# Worked Problems in Minibinder Design: A Response Regulator from Psychrosphaera

The target is a response regulator from unclassified Psychrosphaera, and the sequence shown may be one domain of it. The binder is an 85-residue minibinder.

Target sequence: MINLLLVDDDQDDIYFFKQAVKKVALPINLSTYRDGKEICDYLAVNKDCENSIVLLDLNMPGIGGLETLRIIRQSLGLVTLPVLIYTTSKNVKDIEESYKIGASSYIKKLDTINEIAAFLKSVVGFWAIYNRAINT

Starting design, the first baseline: GPKEKVNEIRKELKKALPDFPLPPQKVEDKKTIVIHLTVMHFYVKNSKKLSKKQKKKFEKKIKKLLKKVLPNVPPEVIEEAFKNA

Predicted complex (target, then binder):
Amino acid sequence: MINLLLVDDDQDDIYFFKQAVKKVALPINLSTYRDGKEICDYLAVNKDCENSIVLLDLNMPGIGGLETLRIIRQSLGLVTLPVLIYTTSKNVKDIEESYKIGASSYIKKLDTINEIAAFLKSVVGFWAIYNRAINT
Amino acid sequence: GPKEKVNEIRKELKKALPDFPLPPQKVEDKKTIVIHLTVMHFYVKNSKKLSKKQKKKFEKKIKKLLKKVLPNVPPEVIEEAFKNA
Repeated sequence: MINLLLVDDDQDDIYFFKQAVKKVALPINLSTYRDGKEICDYLAVNKDCENSIVLLDLNMPGIGGLETLRIIRQSLGLVTLPVLIYTTSKNVKDIEESYKIGASSYIKKLDTINEIAAFLKSVVGFWAIYNRAINT
Repeated sequence: GPKEKVNEIRKELKKALPDFPLPPQKVEDKKTIVIHLTVMHFYVKNSKKLSKKQKKKFEKKIKKLLKKVLPNVPPEVIEEAFKNA
């Protein structure tokens, strides 16, 4: 079971992601968080995140995605938690800053349920490879 | 080593897919390497800009690197991941 933690304030993006999870019928638990405060509050209490992957939008109200990433890495010390930036921004500065702070990867937001479904299949398949490697 | 190989594939992919979000990055641990390869494979498989030949080339490079980074993983697990992605 993979715990996907989607941090995004846009209800249309959340809806499309929920539909894609439903469509693939894979061992995915999707949780959604409206902003950086919500995900940081959750992670502060739930630091044992071995099966979790964060999908983090940069363009959110409040502290925003970059500061959220900084809190996750520096204040909460979650240095091995996979945090994938999932955003519409193609700005080279945002990409560079994300990786400097400690983003695991950077993904431009996907436009269709089918694209998200393909992404989810990739995540589950490759996560199984990693889990097999650490258990042998 | 594996860091250099990931970056070589990333640079080559950026040339073929200019919109691929690929800054310079230090790749440090096996979990991070696998995640990077996951994202690269996703972009390769779902590209409308890459030829069938280019897709096969990139998939082969990614698969070879996965086997090198994770030598204890049975080949059928790796093949299953590429089939399902």

Every structure here is modeled, and every verdict on binding is a prediction computed from the modeled interface, not a measurement.

## 1. Proline 74 to alanine

Problem: Pro74 sits in a binder loop, against the target's Arg132. What happens when the substitution proline 74 to alanine trims it?

Solution: The mutant is predicted to bind about as well as the baseline, which stays as it was. Ala74 no longer holds a steady contact with the target, but the binder's Val77 now rests against Arg132. That replacement contact may be why the loss costs so little.

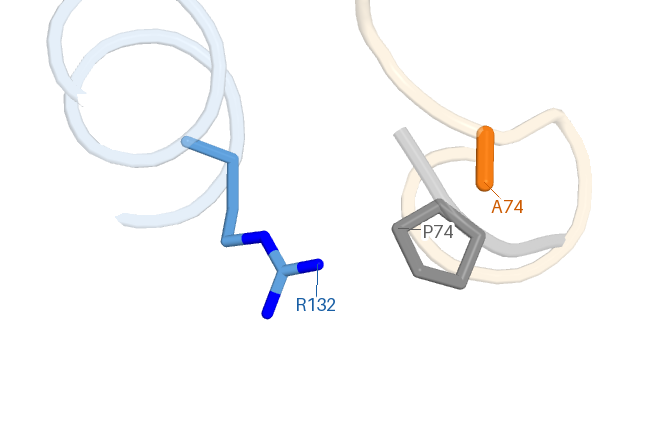
Proline 74 to alanine, with the old side chain in gray, the new one in orange and the target's Arg132 in blue. Only one of the repeated predictions is pictured each time, with dashes for its possible hydrogen bonds; the description keeps to bonds found in a majority of the models.

## 2. Threonine 32 to glutamate, with phenylalanine 42 to tyrosine

Problem: Both positions lie on the binder's helix 2. How does the baseline respond to a charge at 32 and an added hydroxyl at 42?

Solution: Predicted binding hardly moves, and the baseline is kept. Glu32 settles against the target's Ser104, which Thr32 only grazed. Tyr42 keeps Phe42's contacts with Leu110 and Phe119 but gives up Ala118. Tyrosine preserves the aromatic ring, which may help it stand in here, though the pair doesn't show what either substitution does alone.

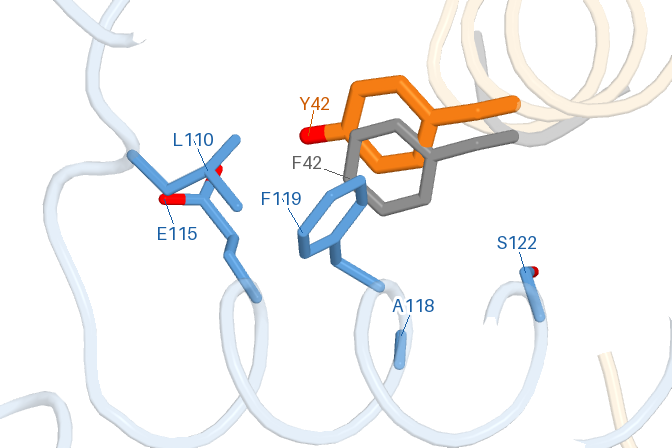
Phenylalanine 42 to tyrosine, near the target's Leu110, Glu115, Ala118, Phe119 and Ser122.

## 3. Alanine 85 to proline

Problem: Ala85 is the binder's last residue and touches the target's Ser122. Does a proline serve better there?

Solution: This mutant comes out level with the baseline in predicted binding, so nothing is carried forward. Pro85 leans on Lys121 instead of Ser122. Elsewhere, the binder's Ile35 gains Phe126 and Asn72 gains a hydrogen bond to Thr136, while Val34 loses Tyr130 and both His41 and Leu66 lose Phe126. The gains and losses may simply offset each other.

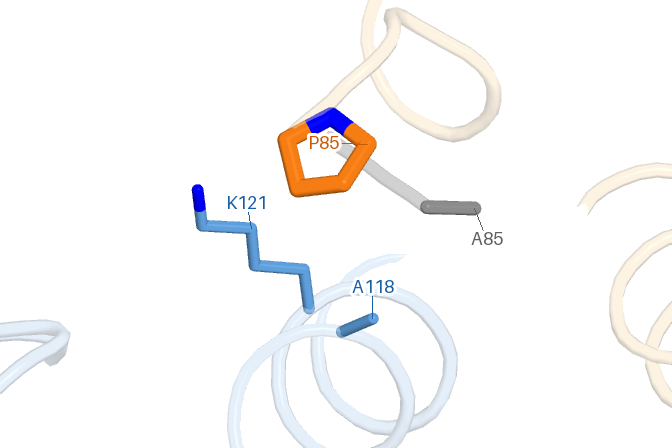
Alanine 85 to proline, with the old binder laid onto the new pose, near the target's Ala118 and Lys121.

## 4. Phenylalanine 42 to leucine

Problem: In the baseline, Phe42 on helix 2 fills a spot lined by the target's Leu110, Ala118 and Phe119. Can leucine, also hydrophobic but smaller, do the same job?

Solution: The substitution is predicted to diminish binding, and the baseline remains the starting design. The model gives no reliable placement for this mutant, so its new contacts can't be read. A likely reason is that leucine lacks the size and the aromatic ring of phenylalanine.

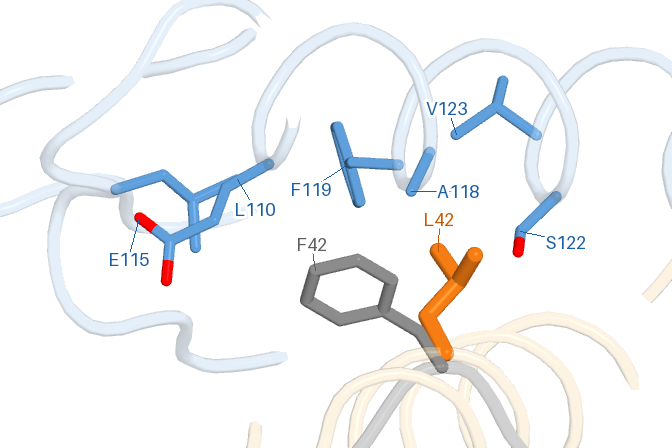
Phenylalanine 42 to leucine, with the mutant laid onto the earlier design's pose, near the target's Leu110, Glu115, Ala118, Phe119, Ser122 and Val123.

## 5. Valine 39 to arginine

Problem: Val39, on helix 2, presses against the target's Ile107. What does a long, positively charged side chain do in its place?

Solution: It makes a poorer predicted binder, and the baseline is unchanged. Again the modeled placement is too uncertain to list new contacts. Arginine's charge and bulk are probably a bad match for a position where a small hydrophobic side chain meets an isoleucine.

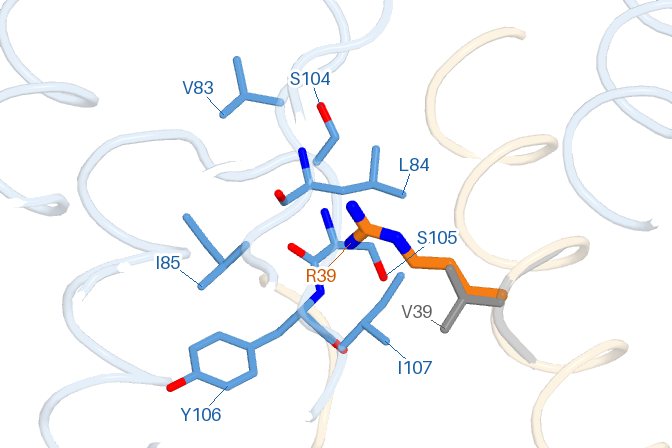
Valine 39 to arginine, with the mutant laid onto the earlier design's pose, near the target's Val83, Leu84, Ile85, Ser104, Ser105, Tyr106 and Ile107.

## 6. Alanine 81 to phenylalanine

Problem: Ala81, on helix 4, touches the target's Gly125, Phe126 and Ile129. What does a much larger aromatic side chain do there?

Solution: The mutant is a better predicted binder and becomes the new baseline. Phe81 meets the same three target residues, and probably covers more hydrophobic surface while doing so. The improvement comes despite two losses on helix 2: Lys31's hydrogen bond to the backbone of Thr80, and Ile35's contact with Ser104.

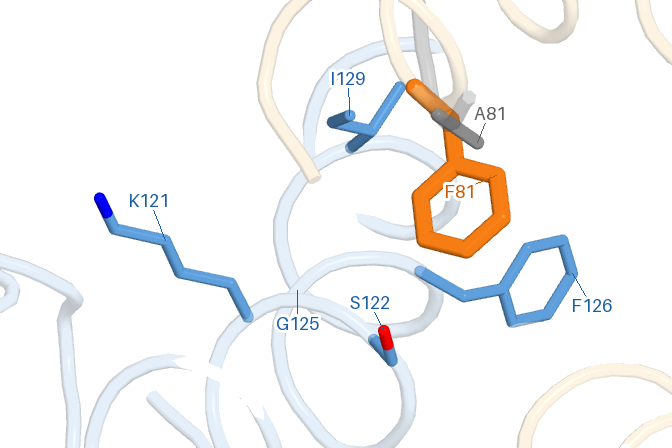
Alanine 81 to phenylalanine, near the target's Lys121, Ser122, Gly125, Phe126 and Ile129.

## 7. Phenylalanine 42 to leucine, on the new baseline

Problem: With Phe81 in place, how does the baseline take leucine at position 42?

Solution: Binding is predicted to diminish greatly, and the baseline with Phe81 stands. Phe42 still contacts Leu110, Ala118 and Phe119 before the change; afterward the model offers no dependable placement. The smaller, non-aromatic side chain again looks like a poor substitute.

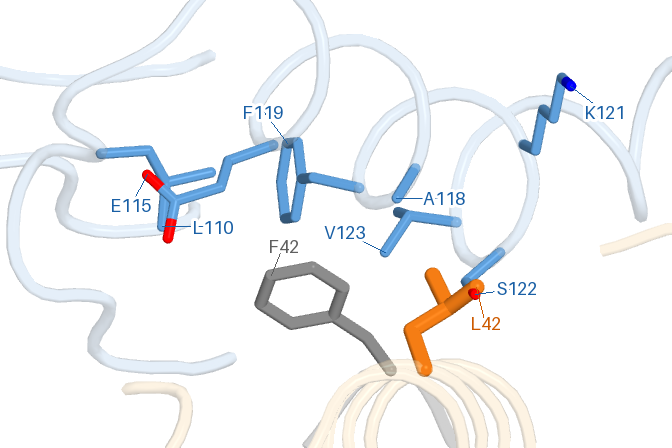
Phenylalanine 42 to leucine, with the mutant laid onto the earlier design's pose, near the target's Leu110, Glu115, Ala118, Phe119, Lys121, Ser122 and Val123.

## 8. Leucine 70 to phenylalanine

Problem: Leu70 lies in a loop and, in the current baseline, has no steady contact with the target. Does phenylalanine change that?

Solution: Yes, and the substitution is predicted to boost binding, so Phe70 joins Phe81 in the baseline. Phe70 reaches the target's Tyr130 and Ala133, perhaps helped by its size. Elsewhere in the binder, Ile35 touches Ser104, and Leu37 and Ile62 both meet Phe126.

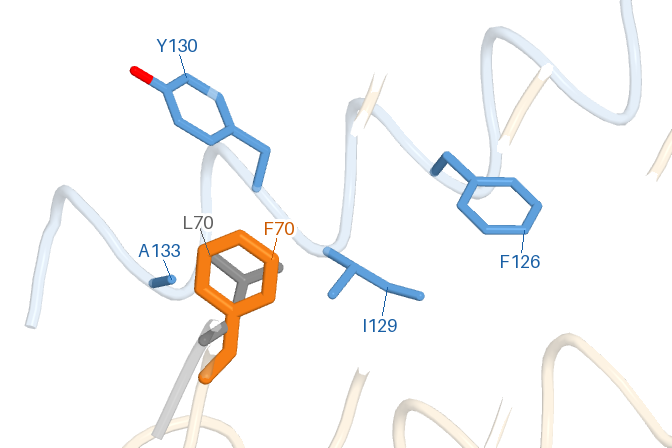
Leucine 70 to phenylalanine, near the target's Phe126, Ile129, Tyr130 and Ala133.

## 9. Valine 34 to phenylalanine

Problem: Val34, on helix 2, faces three aromatic target residues: Phe126, Trp127 and Tyr130. Does an aromatic side chain suit that company?

Solution: The mutant is a poorer predicted binder, and the baseline holds. Phe34 touches the same three residues, but its neighbors Lys31 and Ile35 both lose Trp127. The added bulk may be crowding them.

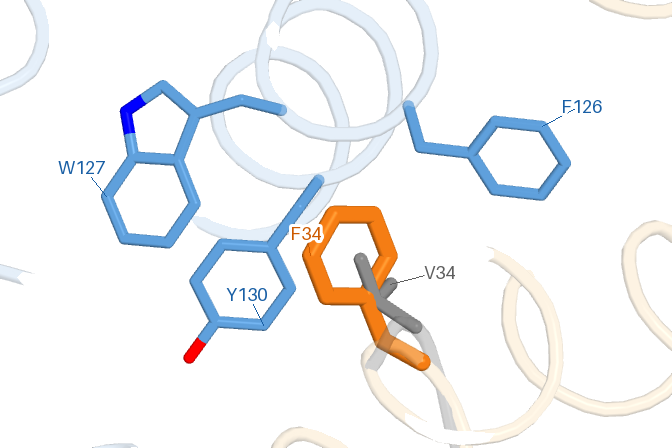
Valine 34 to phenylalanine, near the target's Phe126, Trp127 and Tyr130.

## 10. Valine 34 to histidine

Problem: What if the same position receives a polar ring, able to form hydrogen bonds?

Solution: Predicted binding falls sharply, and valine stays in the baseline. His34 keeps all three contacts and adds hydrogen bonding to the backbone of Phe126 and Trp127; Asn72 also gains Ala133, while Ile35 loses Trp127. The contact list alone would not foretell so large a drop. Placing a polar group in a largely hydrophobic setting may be part of the cost.

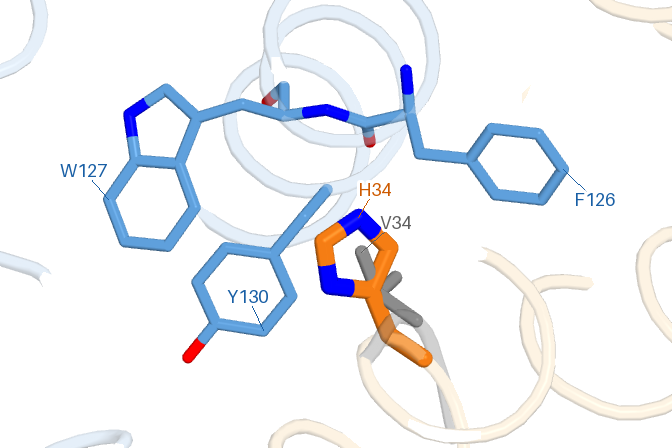
Valine 34 to histidine, near the target's Phe126, Trp127 and Tyr130.

## 11. Phenylalanine 42 to leucine, with phenylalanine 70 to glutamate

Problem: How does the baseline fare when one aromatic side chain shrinks and another is exchanged for a negative charge?

Solution: It becomes a much poorer predicted binder, and neither substitution is kept. Leu42 holds only Phe119, losing Leu110 and Ala118. Glu70 still touches Tyr130 but trades Ala133 for Ile134. Lys31 loses Pro82, Ile35 loses Ser104 and Leu37 loses Phe126. Less hydrophobic contact probably contributes, but the pair can't be split into separate effects.

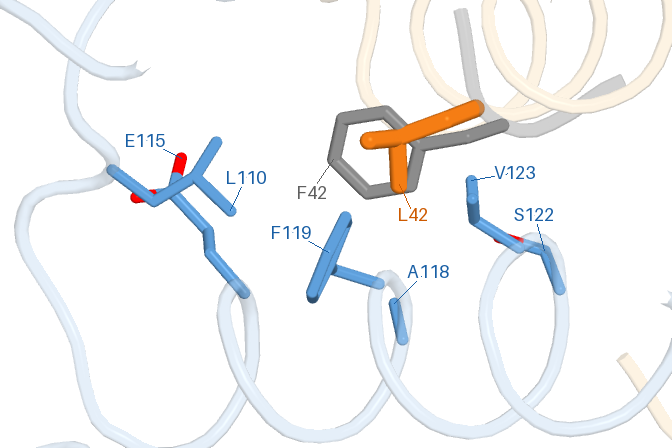
Phenylalanine 42 to leucine, near the target's Leu110, Glu115, Ala118, Phe119, Ser122 and Val123.

## 12. Valine 34 to alanine, with valine 77 to alanine

Problem: Val34 is on helix 2 and Val77 on helix 4. What follows from trimming both?

Solution: The double mutant is predicted to diminish binding, so both valines remain in the baseline. Ala34 only grazes Phe126 and loses Trp127 and Tyr130. Position 77 brushes Arg132 before and after. Ile62 also loses Phe126, while Asn72 gains Ala133. Alanine is probably too small to fill valine's place at 34, though no mutant tests that change alone.

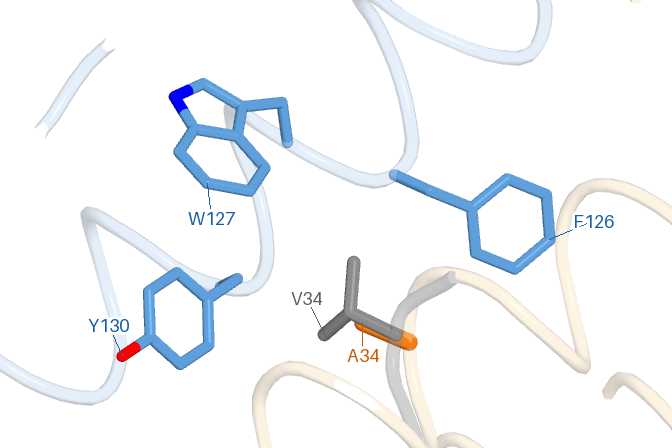
Valine 34 to alanine, near the target's Phe126, Trp127 and Tyr130.

## 13. Isoleucine 62 to aspartate

Problem: Ile62, on helix 3, rests against the target's Phe126. What does a negative charge do there?

Solution: It is predicted to weaken binding severely, and the baseline keeps isoleucine. The mutant has no trustworthy modeled placement, so its contacts remain unknown. A charged side chain is likely a poor partner for a phenylalanine that had a hydrophobic one.

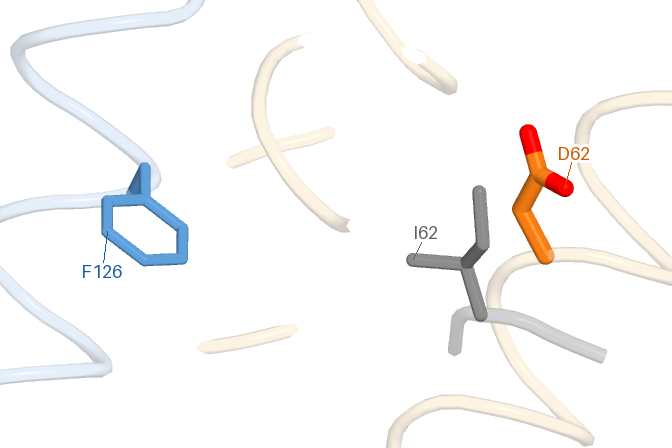
Isoleucine 62 to aspartate, near the target's Phe126.

## 14. Proline 23 to glycine, with phenylalanine 42 to tyrosine

Problem: Pro23, in a loop, touches the target's Ile95 and Tyr99. What happens when it becomes glycine while tyrosine replaces Phe42?

Solution: This is a far poorer predicted binder, and the baseline is retained. The binder shifts to a different pose: Gly23 merely skims Tyr99, Ala103 and Ser104, and Tyr42 has no steady target contact. Glycine's lack of a side chain may loosen the loop's hold, but the result belongs to the pair.

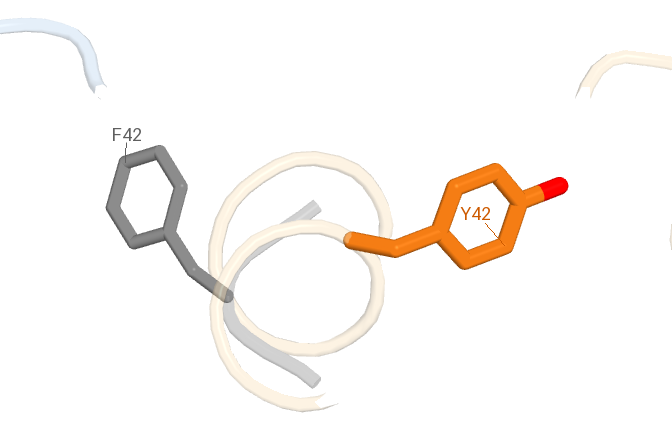
Phenylalanine 42 to tyrosine, with the old binder laid onto the new pose and no target residue close enough to be drawn.

## 15. Isoleucine 35 to methionine, with threonine 38 to alanine

Problem: Both residues are on helix 2. Ile35 touches Pro82, Leu84, Ser104 and Trp127; Thr38 touches Ser122, Val123 and Phe126. How does this exchange turn out?

Solution: The pair is predicted to boost binding, and both substitutions enter the baseline. Met35 keeps Pro82, Leu84 and Trp127, adds Ile53 and Val123, and drops Ser104. Ala38 keeps only Phe126. Nearby, Lys31 gains Thr80, Thr32 gains Ser104 and His36 gains Ser105. Methionine's long hydrophobic side chain may suit its surroundings, but the two effects aren't separated.

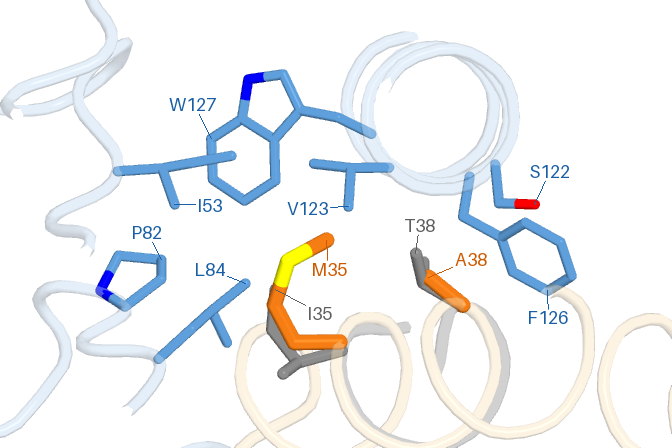
Isoleucine 35 to methionine and threonine 38 to alanine, near the target's Ile53, Pro82, Leu84, Ser122, Val123, Phe126 and Trp127.

## 16. Threonine 32 to asparagine, with asparagine 46 to tryptophan

Problem: On helix 2, Thr32 touches Ser104 and Asn46 just grazes Ala118. Do a new polar group and a large aromatic one add anything?

Solution: Predicted binding stays about the same, and the baseline does not change. Asn32 adds a hydrogen bond to Ser104, and Trp46 lies against Asn114, Glu115 and Ala118. The contacts don't explain why these apparent gains bring no benefit.

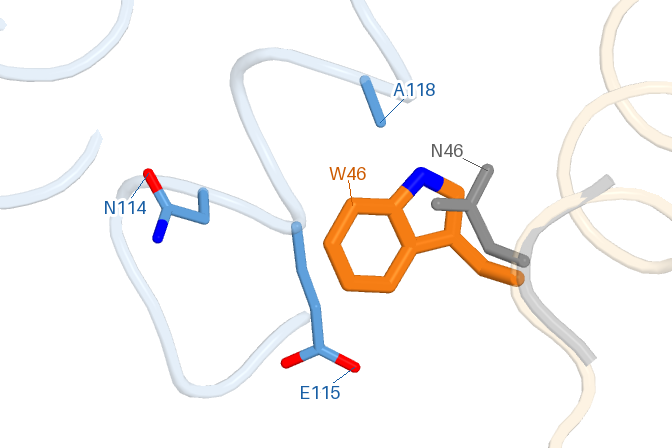
Asparagine 46 to tryptophan, near the target's Asn114, Glu115 and Ala118.

## 17. Proline 21 to aspartate, with phenylalanine 70 to leucine

Problem: Both are loop positions. Pro21 touches Ile95 and Tyr106, and Phe70 touches Tyr130 and Ala133. What does the combined change do?

Solution: The double mutant is a better predicted binder, and both substitutions are carried forward. Asp21 only skims Tyr106, but Leu22 and Pro23 now meet that tyrosine, and Pro23 also gains Ile95. Leu70 keeps Tyr130 and Ala133 and adds Ile129. Against this, Pro24 loses Tyr99, Met35 loses Val123 and Val39 loses Ser105. The new loop contacts may help, though credit can't be divided.

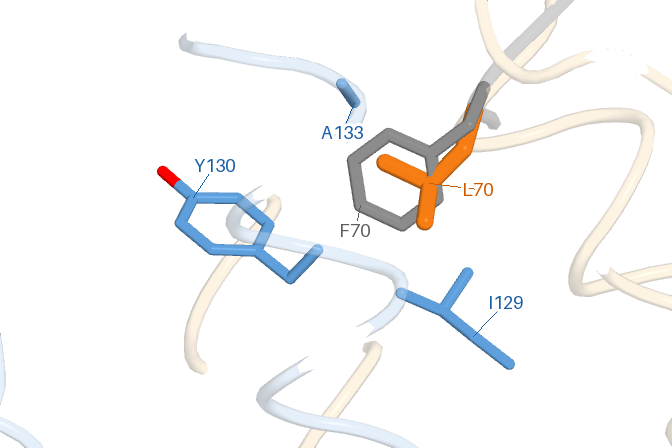
Phenylalanine 70 to leucine, near the target's Ile129, Tyr130 and Ala133.

## The overall best

The last mutant is the overall best, and it is predicted to bind far better than the starting design. It differs from that design by Asp21, Met35, Ala38 and Phe81; position 70 is leucine, as at the start.

Final design: GPKEKVNEIRKELKKALPDFDLPPQKVEDKKTIVMHLAVMHFYVKNSKKLSKKQKKKFEKKIKKLLKKVLPNVPPEVIEEFFKNA

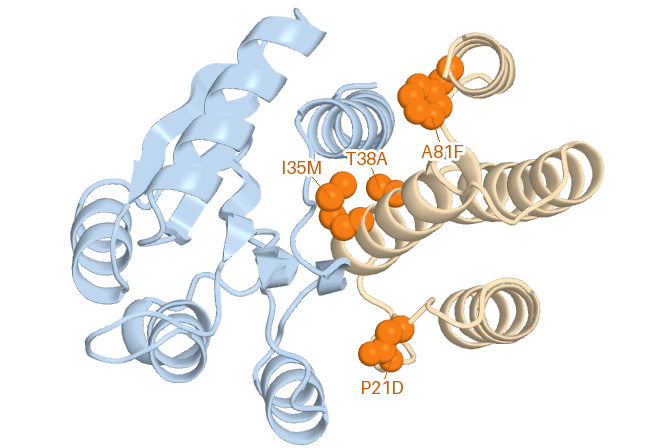
The whole final complex, with the target in pale blue, the binder in pale orange and the side chains that differ from the start as orange spheres.

## What this target wants from a binder

The predictions favor a mostly hydrophobic face built around the target's Phe126, which meets binder residues from helices 2, 3 and 4. Position 81 favors phenylalanine, against Gly125, Phe126 and Ile129. Position 42 favors phenylalanine beside Leu110, Ala118 and Phe119: leucine does poorly each time, while tyrosine is tested only in pairs, with mixed results.

Position 34 favors valine. Phenylalanine and histidine both do worse, and alanine does too, though only alongside a second change. Positions 39 and 62 favor hydrophobic side chains; avoid arginine at the first and aspartate at the second. Methionine 35 with alanine 38 is favored as a pair.

Position 70 accepts leucine or phenylalanine, depending on the rest of the design; glutamate there appears only in a failed pair. In the loop at 21 to 23, aspartate 21 is favored only together with leucine 70, and glycine 23 is a risk seen only alongside tyrosine 42. Positions 74 and 85 tolerate the changes tried, so they offer little leverage. More contacts alone don't guarantee a better prediction, as histidine 34 and tryptophan 46 show.